# Designing a minibinder for a propane monooxygenase effector

The target is the effector component of propane 2-monooxygenase from the Terrabacteria group.

Target sequence: MSSMQFGAATEFSNKCGVTLMNTPIGRVVAEVMGAKEGVELTEYPSMIRVDGVKLLSFDYDELTEALGEEFDGSIFEEISSTHYGRMVHLDDKTMLFASPEDAAEYIGFDLTAK

Starting binder: MRELFEEIQRRIFQIAMEYMKKVENGEASVEVLEKLLKPVEFLIEEFKKYADYDEFAAKLLRFAELDRAAILEKIRNN

This is the structural model for those sequences.
């Protein structure tokens, strides 16, 4: 991570994002996230990019309600691919931080996870 | 091998972007769509031999198949 381009450095420092499969489940996740402030969606045939400012929080209870069936971390991993930012997997959500420093307070709990 | 799969993912993404650009601009003739389909089908054929052994390769194969399905559907409806 040594690329310090003018525009990239400014926006990259407070942005994060993930690529989702463009499947029915992936579209539900994208719709839930796209309703949130600061979240930008870009849809393609195979994938949907979800880009956020500072933090993207994928709350499993919220997604379960939207999907109409159980959504958990296993399903999130199945439908997701590349990301930029620091990803933290918790019991009840997956969080994606633009800054590693913000993610640090959650990593201790993640290290004790299953 | 990881660098190869990352390059292939970028390629799949580029094809998806180009598809959307052609469709949005009204330039998605059957000839254009068939040109986009060829690299997708090539990538699918290459991924098959890795997909049983590598989770990233299996995911990339799934993404490529979604591109292929969309392009084929557009050709059929053209």
């Amino acid at each position: 991570m040594s690329s310090m381009q003018f525009g990239a450095a400014t926006e990259f420092s407070n942005k994060c994002g993930v690529t989702l499969m463009n499947t029915p489940i992936g579209r539900v996740v994208a719709e839930v996230m796209g309703a949130k402030e600061g979240v930008e969606l870009t849809e393609y045939p195979s994938m949907i990019r979800v880009d956020g400012v500072k933090l993207l929080s994928f709350d499993y209870d919220e997604l379960t309600e939207a999907l109409g069936e159980e959504f958990d971390g296993s399903i999130f991993e199945e439908i997701s691919s590349t990301h930029y930012g620091r990803m933290v997997h918790l019991d009840d959500k997956t969080m994606l931080f633009a800054s590693p420093e913000d993610a640090a307070e959650y990593i201790g709990f993640d290290l004790t996870a299953k | 091998m990881r660098e190869l799969f990352e390059e292939i993912q970028r390629r799949i993404f580029q094809i998806a972007m180009e598809y959307m650009k052609k469709v949005e601009n009204g330039e998605a003739s059957v000839e254009v769509l068939e040109k986009l389909l060829k690299p997708v089908e090539f990538l699918i054929e290459e991924f098959k031999k890795y997909a049983d052994y590598d989770e990233f390769a299996a995911k990339l194969l799934r993404f490529a198949e979604l591109d292929r399905a969309a392009i084929l559907e557009k050709i059929r409806n053209n």

All structures here are predicted, and the binding outcomes are computed from them rather than measured.

## 1. I12→E

What's the likely effect of I12→E, in the binder's first helix?

Result: Likely a loss in binding. Neither the start nor this mutant can be placed reliably on the target, so contacts cannot explain the difference. The start remains the working design.

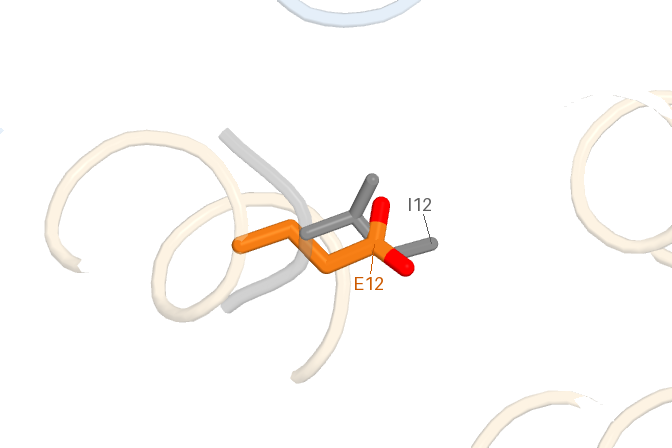
I12→E with the old binder overlaid on the new pose, old side chain gray and new orange; target residues, blue in other close-ups, are too distant to draw. Throughout, dashed lines are the polar contacts of just the one model drawn; some don't hold up in repeat predictions, and the text doesn't count them.

## 2. F47→L

What's the verdict on F47→L, in the binder's second helix?

Result: Favourable, with a large gain in predicted binding. The binder now adopts a well-defined position on the target, although its L47 makes no consistent contact there. Perhaps leucine fits better among the binder's own helices. The working design takes on this substitution.

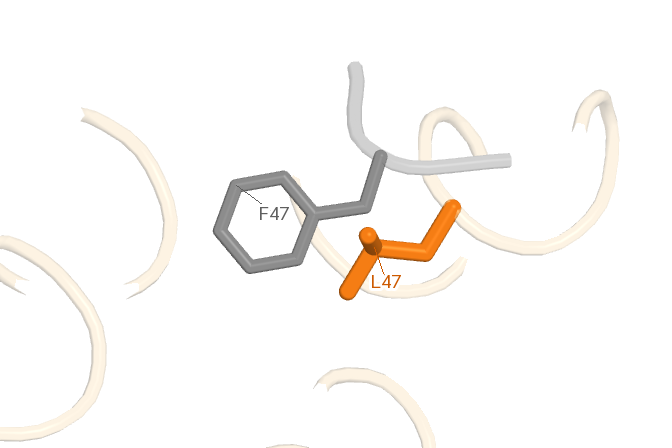
F47→L, with no target residue near enough to show.

## 3. L66→M

Does L66→M, in the binder's third helix, gain or lose affinity?

Result: It loses a great deal of predicted affinity. L66 rests against target S46, whereas the mutant has no reliable placement. Methionine is also hydrophobic, so leucine's branched shape may be what matters.

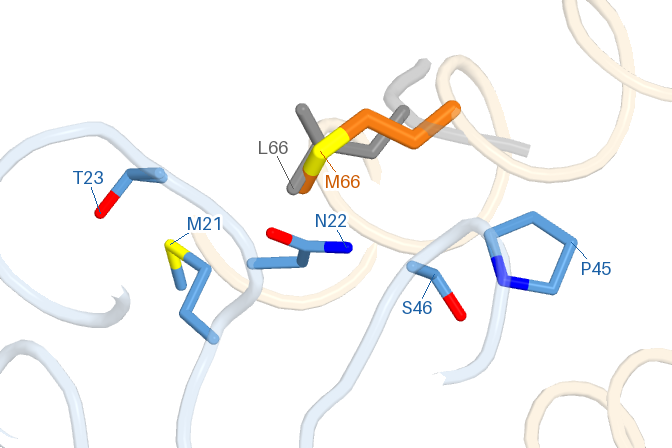
L66→M beside target M21, N22, T23, P45 and S46.

## 4. L66→K

What is L66→K likely to do at the same position?

Result: Likely a large loss in binding. Replacing the leucine against target S46 again leaves the docking uncertain. A flexible, charged lysine is probably a poor substitute for compact nonpolar packing.

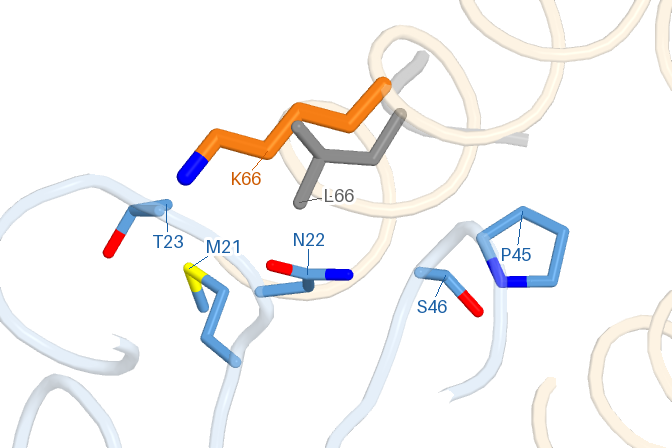
L66→K overlaid on the earlier pose, near target M21, N22, T23, P45 and S46.

## 5. I12→R

How does I12→R fare in the binder's first helix?

Result: Unfavourably, with much weaker predicted binding. I12 only grazes target S46, yet arginine leaves no dependable pose. Both charges have now done worse here, suggesting that isoleucine's nonpolar character matters more than its slight target contact.

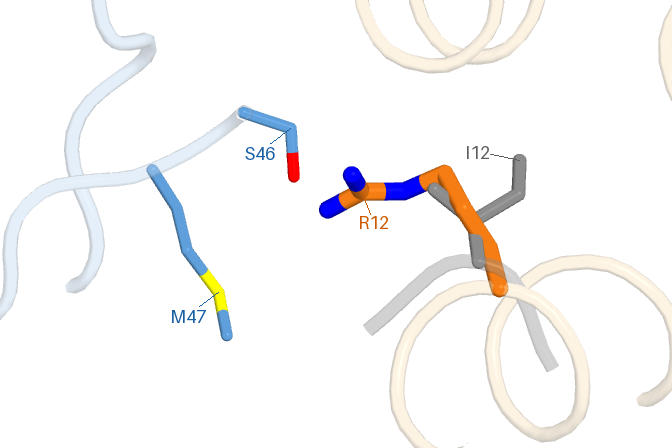
I12→R overlaid on the earlier pose, with target S46 and M47.

## 6. K59→R

Does affinity rise or fall with K59→R, in the binder's third helix?

Result: Predicted affinity falls sharply. K59 hydrogen-bonds to the backbone of target E77 and S80, while the mutant cannot be docked with confidence. Arginine keeps the charge, but its broad, flat tip may not fit where lysine's small amino group does.

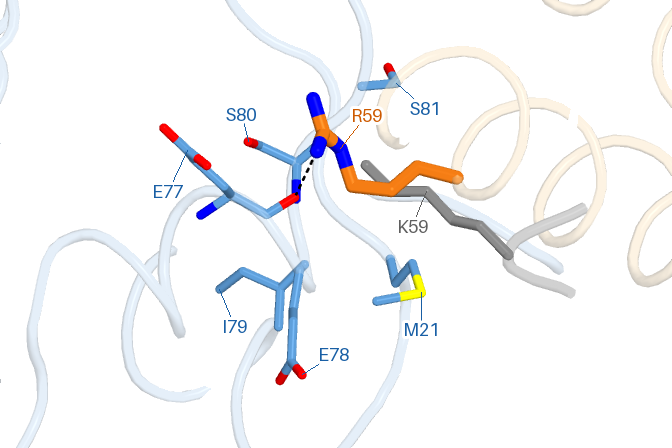
K59→R among target M21, E77, E78, I79, S80 and S81.

## 7. A16→S

What should we expect from A16→S, in the binder's first helix?

Result: Likely a gain in binding. Alanine sits against target P45; serine hydrogen-bonds to both the backbone and side chain of target S46. Binder D67 loses its bond to that backbone, but the exchange appears worthwhile. S16 joins L47 in the working design.

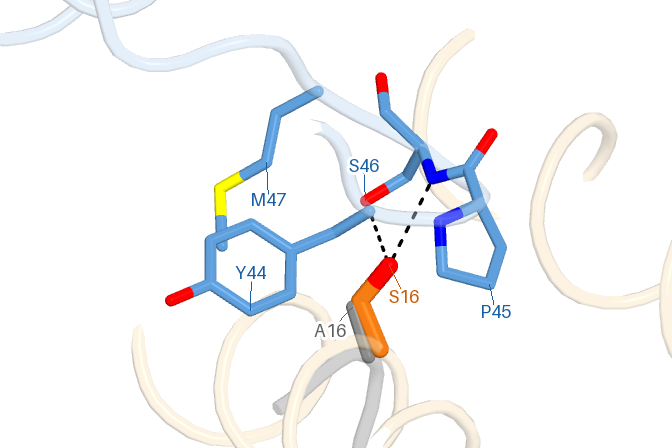
A16→S next to target Y44, P45, S46 and M47.

## 8. F63→V

What's the verdict on F63→V, in the binder's third helix?

Result: Unfavourable, with far weaker modelled binding. F63 nestles against target M21, S46, M47 and S81, and with valine the complex becomes uncertain. Valine is probably too short to span this patch, and it also suits helices less well.

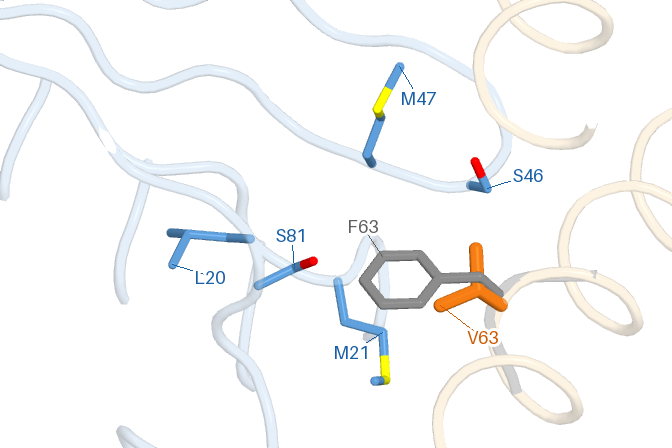
F63→V overlaid on the earlier pose, with target L20, M21, S46, M47 and S81.

## 9. F13→Y

Does F13→Y, in the binder's first helix, gain or lose affinity?

Result: It loses heavily in predicted affinity. F13 lies against the target's strand residues T19 and M47, but the mutant finds no convincing pose. Tyrosine adds only a hydroxyl, which may be crowded or buried without a partner.

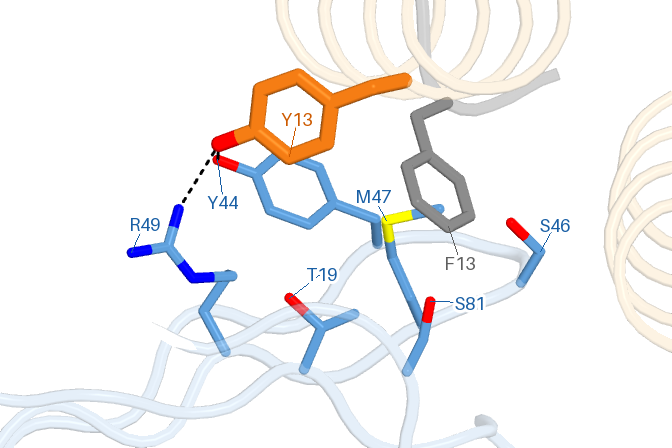
F13→Y with target T19, Y44, S46, M47, R49 and S81.

## 10. Y19→F

What's the likely effect of Y19→F, further along the same binder helix?

Result: Likely a loss in binding. Both rings touch target P45, so the contacts do not explain the preference for tyrosine's hydroxyl. The working design keeps Y19.

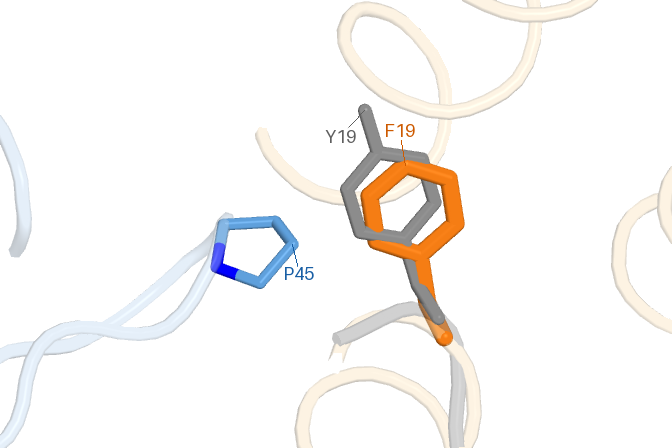
Y19→F beside target P45.

## 11. M17→D

How does M17→D fare, also in the binder's first helix?

Result: Unfavourably, with binding expected to be much weaker. M17 leans on target Y44 and M47; with aspartate, the binder's placement is unresolved. A short, charged side chain probably cannot cover these largely nonpolar neighbours.

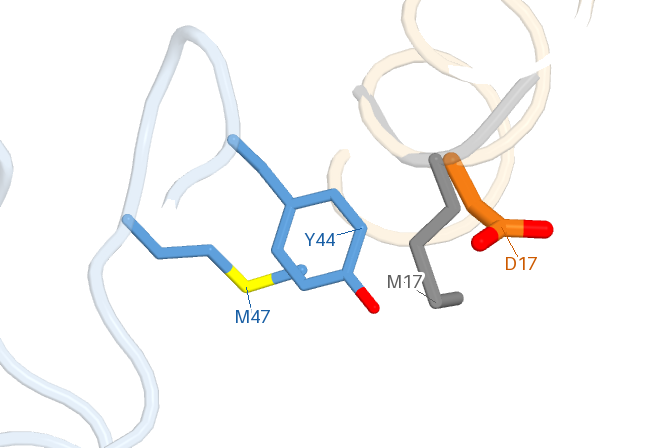
M17→D overlaid on the earlier pose, near target Y44 and M47.

## 12. E55→S

Does E55→S, in the binder's third helix, raise or lower affinity?

Result: It raises predicted affinity. Neither glutamate nor serine touches the target consistently, so contacts leave the gain unexplained. Removing a negative charge might ease longer-range repulsion from this acidic target. The working design now carries L47, S16 and S55.

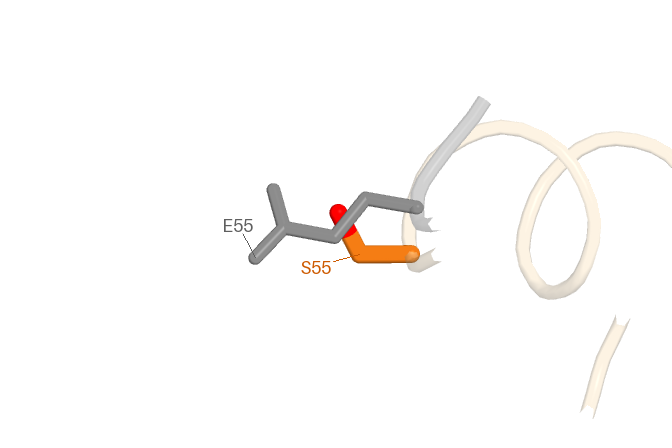
E55→S, with no target residue close enough to draw.

## 13. M20→W

What is M20→W likely to do in the binder's first helix?

Result: Likely a loss in binding. Methionine reaches both Y44 and P45 on the target, whereas tryptophan keeps only Y44. The bulky, rigid ring may follow this surface less closely than a flexible chain.

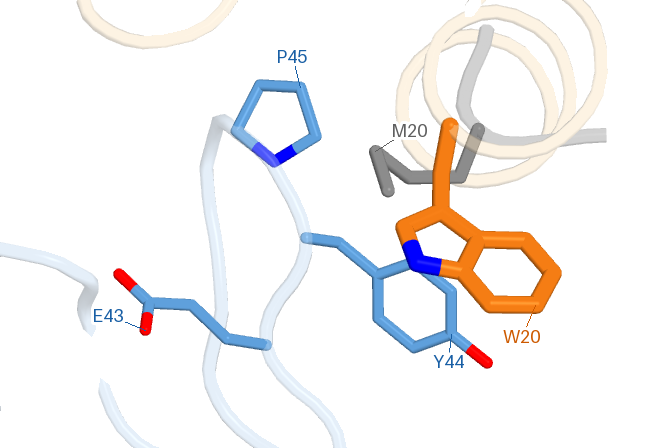
M20→W beside target E43, Y44 and P45.

## 14. F13→L

What's the verdict on the binder substitution F13→L?

Result: Unfavourable, with a steep drop in predicted binding. In the current working design, F13 meets target T19, M47 and S81; leucine gives no trustworthy pose. Together with the tyrosine mutant, this suggests a need for a flat, wholly nonpolar ring.

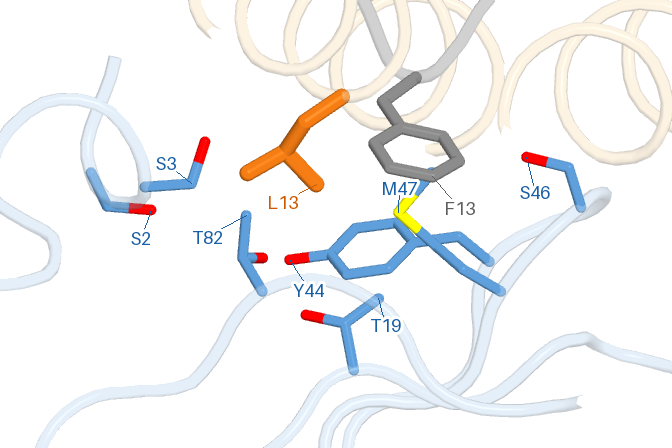
F13→L among target S2, S3, T19, Y44, S46, M47 and T82.

## 15. L66→N

Does the binder gain or lose affinity with L66→N?

Result: It suffers a large loss of predicted affinity. Leucine presses against target N22 and S46. Asparagine still touches S46 and hydrogen-bonds to the backbone of N22, but binder D67 loses its bond to target S46. The new bond apparently cannot make up for this and for leucine's branched, nonpolar shape, which methionine and lysine also lack.

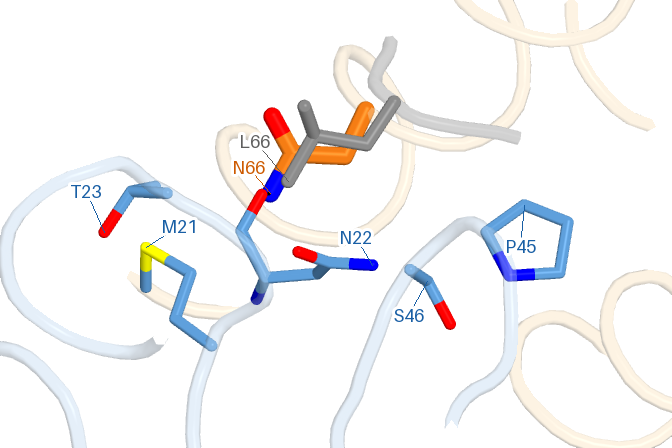
L66→N with target M21, N22, T23, P45 and S46.

## 16. F13→Y

What's the likely effect of F13→Y now that the working design includes S55?

Result: Likely a large loss in binding, as before. Phenylalanine's packing against target T19, M47 and S81 gives way to an uncertain pose, supporting the idea that this site has little tolerance for a hydroxyl. F13 stays.

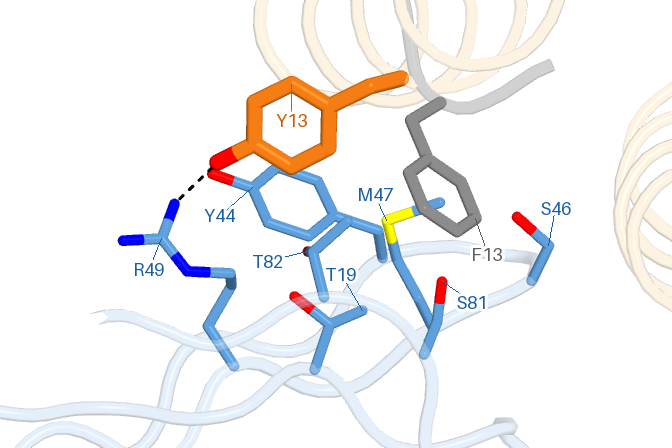
F13→Y with target T19, Y44, S46, M47, R49, S81 and T82.

## What this target wants from a binder

The best design of the series combines F47→L, A16→S and E55→S. Its interface is modelled with confidence, and its predicted binding is far better than the start's.

Final binder: MRELFEEIQRRIFQISMEYMKKVENGEASVEVLEKLLKPVEFLIEELKKYADYDSFAAKLLRFAELDRAAILEKIRNN

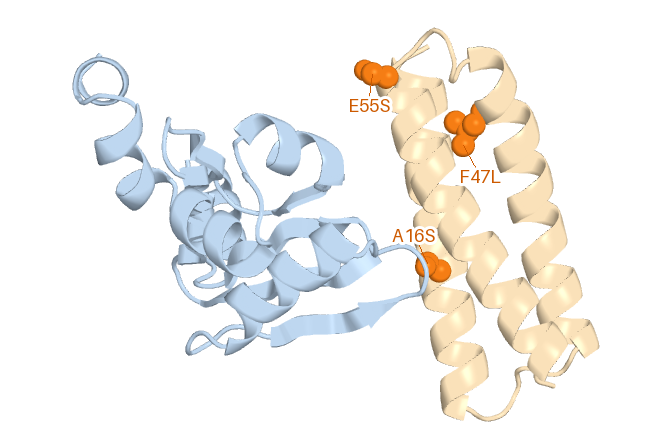
The whole final complex, with the target pale blue, the binder pale orange and side chains that differ from the start as orange spheres.

The predictions favour an interface built from the binder's first and third helices. On the first, they call for phenylalanine at 13 against target T19, M47 and S81. Flexible methionines at 17 and 20, with tyrosine at 19, cover target Y44, P45 and M47. On the third, they favour a large aromatic at 63 against target L20, M21, S46 and S81, and leucine at 66 against target N22 and S46.

The preferred polar groups are a small hydroxyl at binder position 16, bonding to target S46, and lysine at 59, reaching the backbone of target E77 and S80. Binder R62 forms a salt bridge with target E78, binder D67 bonds to target S46, and binder A70 touches target P45, though none of these positions is varied here. Away from the interface, the binder does better with leucine at 47 and serine at 55.

The predictions argue against charge at binder positions 12, 17 and 66, smaller side chains at 13 and 63, and tryptophan at 20. Even conservative substitutions such as F13→Y, K59→R and L66→M carry large predicted costs, suggesting that this target is particular about shape as well as chemistry.